Nanobody variants against replication initiator protein A

The target is replication initiator protein A from Bacillota (a partial sequence).

Target sequence: MNDTYNNSTNHNHSNHTNHQQTEFNNDALKFQVLEELPQQLQDYLNKFEIREIRIIKSVLLKGKKSFNNAHDTYYRLEDVEFEIVSVLKRFKAMLLQKNETIEAMQGYLMQSIKAELEEIHALNMRRQNMKQHNIFNQ

Starting nanobody, numbered sequentially along the chain: QLQLVESGGGLVQAGGSMRLSCAASGSIIFEYAGWHRQAPGKQRELVAAIHGDGPDYDDSVKGRFTISRDNTKNTVYLQMNSLKVEDTAVYYCARPDGPYIPDGYWGQGTQVTVSS

Backbone model:
Amino acid sequence: MNDTYNNSTNHNHSNHTNHQQTEFNNDALKFQVLEELPQQLQDYLNKFEIREIRIIKSVLLKGKKSFNNAHDTYYRLEDVEFEIVSVLKRFKAMLLQKNETIEAMQGYLMQSIKAELEEIHALNMRRQNMKQHNIFNQ
Amino acid sequence: QLQLVESGGGLVQAGGSMRLSCAASGSIIFEYAGWHRQAPGKQRELVAAIHGDGPDYDDSVKGRFTISRDNTKNTVYLQMNSLKVEDTAVYYCARPDGPYIPDGYWGQGTQVTVSS
């Protein structure tokens, strides 16, 4: 079944002579879309196509907003950038294993992001309670 | 006892400006502060927050609202420009001890009404 591919030759088409300038323009567009995200997310997402990056970014920002509004918290993506990259890596692995697309699985990604934020928040609440030293209520 | 005193709300015409203030009693300087709003029939939403390295805003207010603080007065501000009728809500200030709100303090809210 596959393969499709072809092949073969590593360079060959006159139309592809202009392809390098198109790729520089695509890289500039990726930078524009990615620049407001924290560096770890920029580094990981740079390997995706621009269309995919826009979808993932939208899901991340909506998930953060939804979580913060529900819990009255102030998380930023840079506060959780390493954990979010880990979620995205697992998400990409699942897409490949099941042959799914990012477009089709946006709801799964949204739930995965929110679940991770719940776990991070629970850990931070435990750490903050320990630091406050509300030692004796009596 | 720490108390937050909000002020500055009221009635304003669409396109106008208003500044909300949130003064805290006592000498504690909070690293984090935020403004939330709740319109009638809607859930409360975070509008703007101050984090350690700068502010963060909801998309609906970016470019129009500015959060700032003056630690010498222990006061946090929300400057609201280019107000829209959709900005009508009760605005609440919060001063949490961190990016989480386990022991945060909340004001009682101040009404902002934007008329067309």

Every structure and every effect on binding described here is computed rather than measured.

Round 1. Predicted binding deteriorates after G34→N in the binder's CDR1. Asparagine adds a polar side chain where glycine has none, but neither version settles into a reliable position on the target, so no contact can be blamed. The starting design remains the baseline.

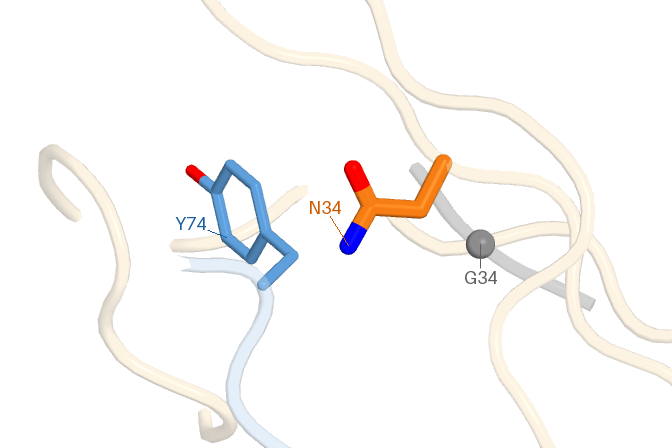
G34→N near target Y74, with the old side chain in gray, the new one in orange and target residues in blue. These views use one predicted model apiece and draw its polar contacts as dashes; the description keeps to bonds found in a majority of the models.

Round 2. Put simply, A49→D in CDR2 is expected to make the binder stick less tightly. A small nonpolar side chain becomes a charged one, which is generally costly to bury. With both complexes uncertain, that explanation is only a guess. A49 stays.

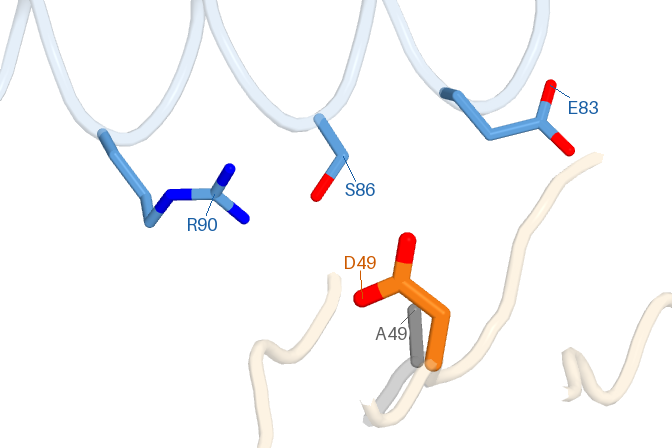
A49→D with target E83, S86 and R90, the old binder laid onto the new pose.

Round 3. The computed outcome of H51→D, also in CDR2, is a loss. The replacement trades an aromatic ring for a short acid, and again there is no dependable geometry to explain the result. H51 is kept.

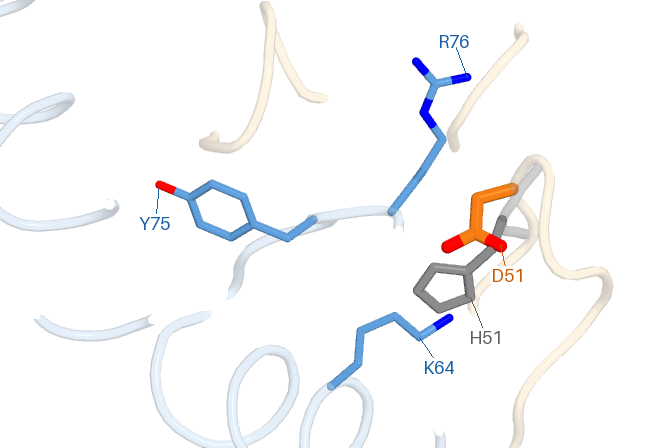
H51→D with target K64, Y75 and R76, the old binder laid onto the new pose.

Round 4. G34→W in CDR1 together with P96→Y in CDR3 leaves a weaker predicted binder. Both add aromatic bulk, and the binding mode is unresolved before and after. The loss cannot be assigned to either replacement, and both are dropped.

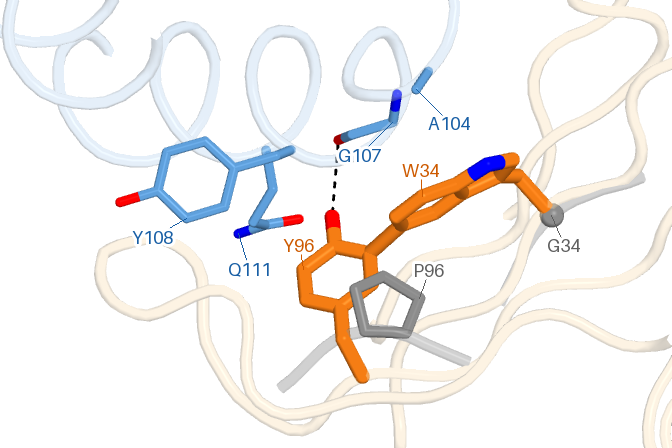
G34→W and P96→Y with target A104, G107, Y108 and Q111, the old binder laid onto the new pose.

Round 5. Modelled binding improves after G54→R in CDR2. The nanobody now takes up a credible position on the target, yet the arginine has no consistent partner there. It adds positive charge and restricts a flexible backbone, but the contacts do not show why it helps. R54 enters the baseline.

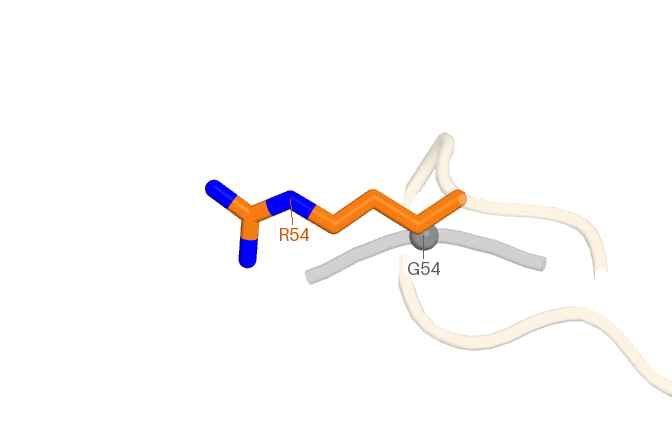
G54→R, with no target residue close enough to draw.

Round 6. G98→N in CDR3 is predicted to make the binder hold on less tightly. G98 has no lasting contact with the target, and with asparagine the binder's placement becomes uncertain. The loop may need a backbone shape that glycine adopts more easily. G98 stays.

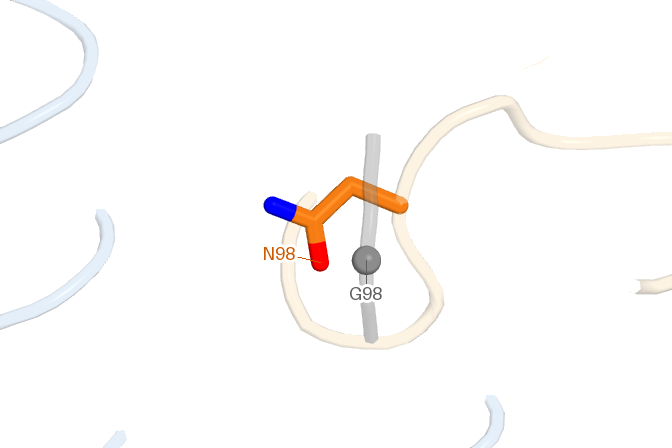
G98→N, with no target residue within drawing range.

Round 7. The predicted result of D97→E in CDR3 is essentially no change. Neither acid engages the target consistently, so keeping the charge and adding one methylene plausibly matters little. The baseline keeps D97.

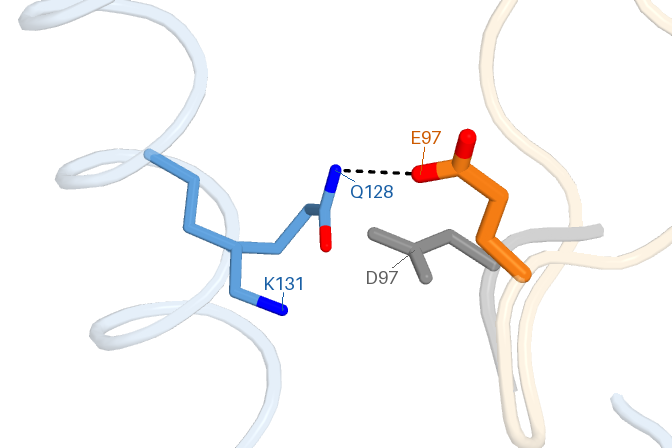
D97→E with target Q128 and K131.

Round 8. G34→M leaves a far weaker predicted binder. In the baseline, G34 just grazes target Y74, and with methionine the complex is no longer well defined. Asparagine and tryptophan here also appear in losing variants, which suggests that a side chain takes up room the target's ring needs. G34 is retained.

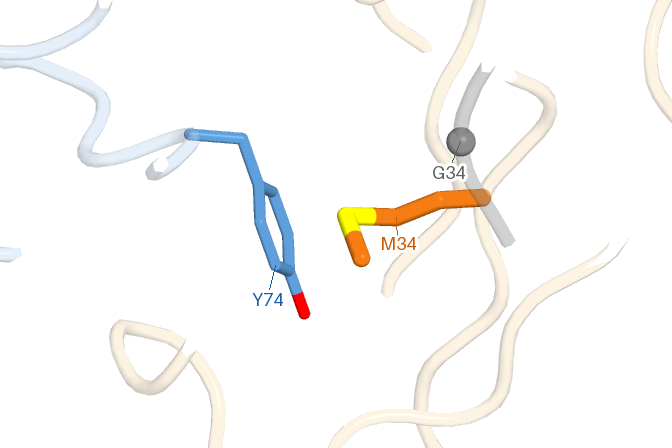
G34→M beside target Y74.

Round 9. Computed binding deteriorates sharply after P96→M. The binder's proline rests against target Y74, whereas the methionine variant cannot be placed reliably. A longer hydrophobic chain is apparently no substitute for the compact ring in this loop. The baseline is unchanged.

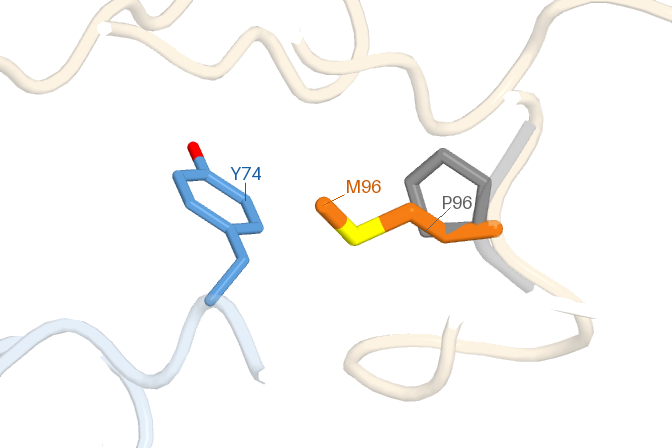
P96→M beside target Y74.

Round 10. P96→N is expected to make the binder stick less tightly. The proline that packs against target Y74 gives way to a short amide, and the binding mode again becomes unclear. Losing that packing or proline's rigidity could be responsible. The replacement is discarded.

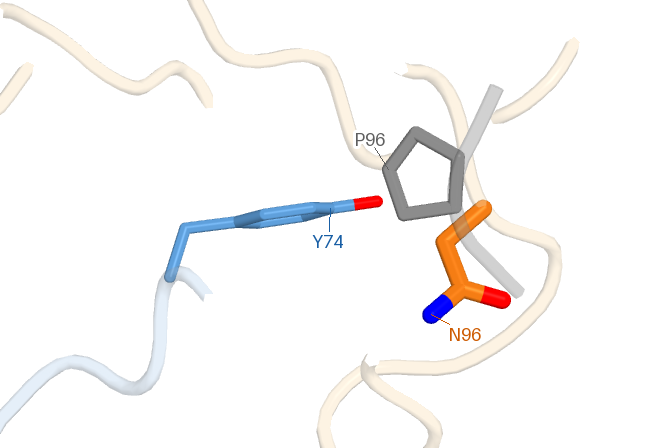
P96→N beside target Y74.

Round 11. The modelled outcome of P96→K with P99→A, both in CDR3, is an improvement. K96 still packs against target Y74 and adds a hydrogen bond to the backbone of target D72. Lysine suits that double role, having a hydrocarbon stem and a hydrogen-donating tip. A99 keeps the proline's backbone-to-backbone hydrogen bond with target Y74, while its packing shifts from target Y75 to Y74. Elsewhere, binder Y32 now meets target Y74, binder D56 lies against target R76, and binder K62 forms a salt bridge with target E36, although binder I101 loses touch with Y74. Neither replacement is tested alone, so the credit belongs to the pair, and both join R54 in the baseline.

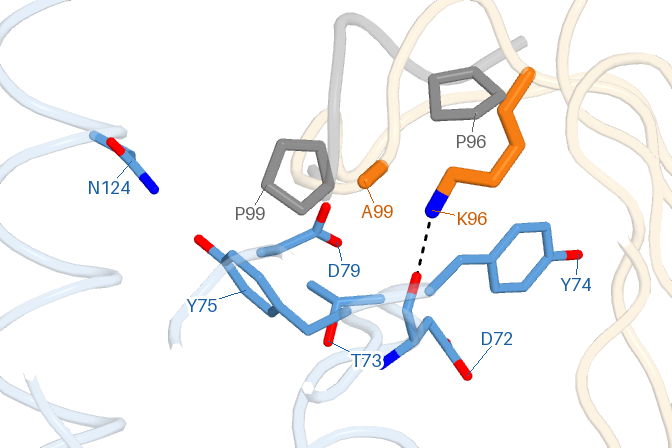
P96→K and P99→A with target D72, T73, Y74, Y75, D79 and N124.

Round 12. K96→R leaves a much weaker binder in the prediction. The charge is the same, but where lysine reaches the target's D72 backbone and lies along Y74, arginine yields no trustworthy arrangement. Its broad guanidinium group may not fit, so shape seems to matter beyond charge. K96 stays.

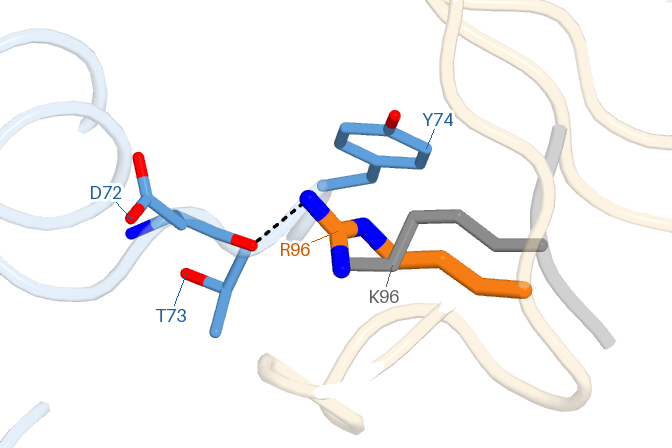
K96→R with target D72, T73 and Y74.

Round 13. Predicted binding falls steeply after D58→F in CDR2. D58 sits against K65, on a target helix, and forms a salt bridge with it. Phenylalanine cannot supply that charge pairing, which probably explains why the variant has no clear position on the target. D58 is kept.

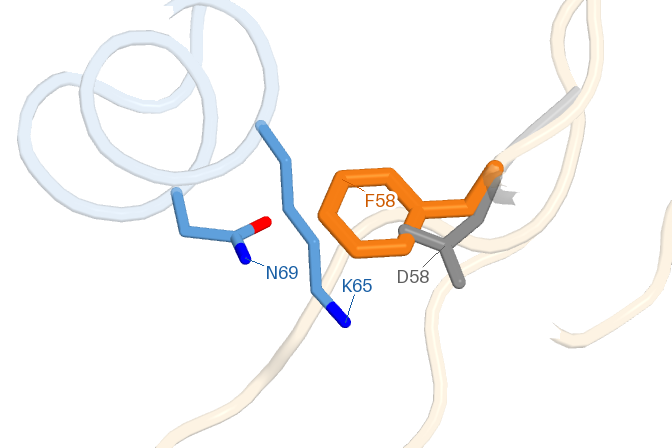
D58→F with target K65 and N69, the variant laid onto the earlier design's pose.

Round 14. R54→G, which restores the starting residue, is computed to make the binder stick far less tightly. In this baseline, R54 forms a salt bridge with target E78 despite lying near the like-charged target R76. With glycine, the docking becomes uncertain. The lost bridge may contribute, but arginine also helps in round 5 without a steady contact, so an effect on loop shape or overall charge is possible too. R54 stays.

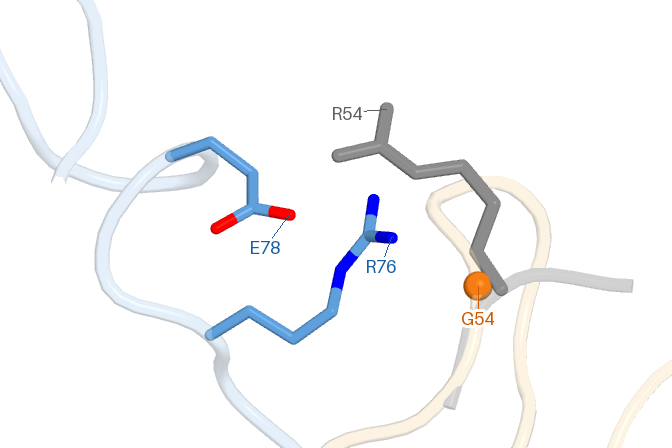
R54→G with target R76 and E78, the variant laid onto the earlier design's pose.

Round 15. The predicted outcome of Y32→V in CDR1 is a large improvement. Both side chains pack against target Y74. The new contacts come from binder H51, which now lies against target Y74 and R76. A reasonable inference is that the smaller valine preserves the hydrophobic contact while making room for the histidine. V32 is carried forward.

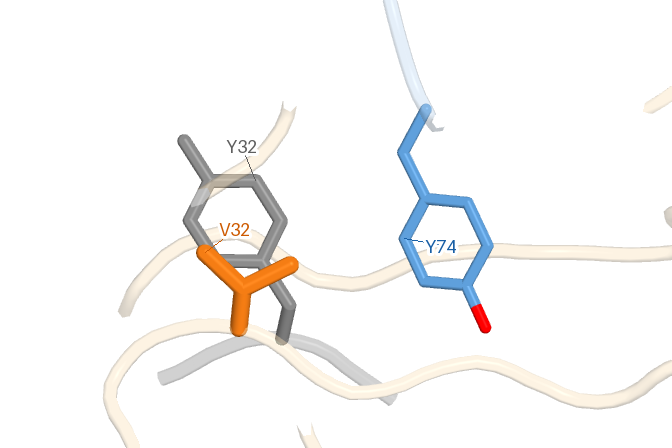
Y32→V beside target Y74.

The best design of the series is the one from round 15, carrying Y32→V, G54→R, P96→K and P99→A. Its predicted binding is far better than that of the start, although the modelled interface is only moderately certain.

Final sequence: QLQLVESGGGLVQAGGSMRLSCAASGSIIFEVAGWHRQAPGKQRELVAAIHGDRPDYDDSVKGRFTISRDNTKNTVYLQMNSLKVEDTAVYYCARKDGAYIPDGYWGQGTQVTVSS

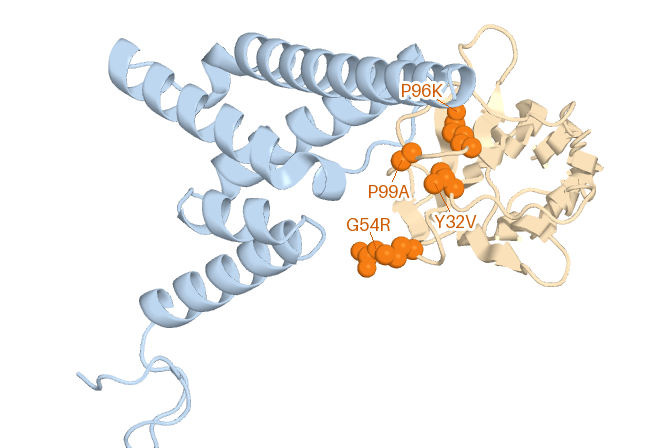
The whole final complex, with the target in pale blue, the binder in pale orange and the side chains that differ from the start as orange spheres.

Above all, the predictions favor a binder that closely surrounds Y74, a loop residue of the target. Binder V32, A49, H51, K96 and A99 pack against it, as do framework H36 and L46, with hydrogen bonds from H36 and the backbone of A99. The preferred side chains here are a compact hydrophobic one at 32, glycine at 34, alanine at 49, histidine at 51, and lysine at 96 paired with alanine at 99. Farther along CDR3, Y100 rests on target Y75 and N124, and P102 on target M125.

Around that center, the predictions favor complementary charges. Binder R54 pairs with target E78 and binder D58 with target K65, and the replacement tried for each carries a large predicted cost. The model also shows salt bridges from binder R44, E45, D56 and K62 to target D72, K65, K64 and E36 respectively, though no round tests those positions.

The predictions argue against added bulk at 34, aspartate at 49 or 51, asparagine at 98, and removing the charge at 54 or 58. At 96 they disfavor methionine, asparagine and even arginine, so a chemically similar side chain is not a safe substitute that close to target Y74.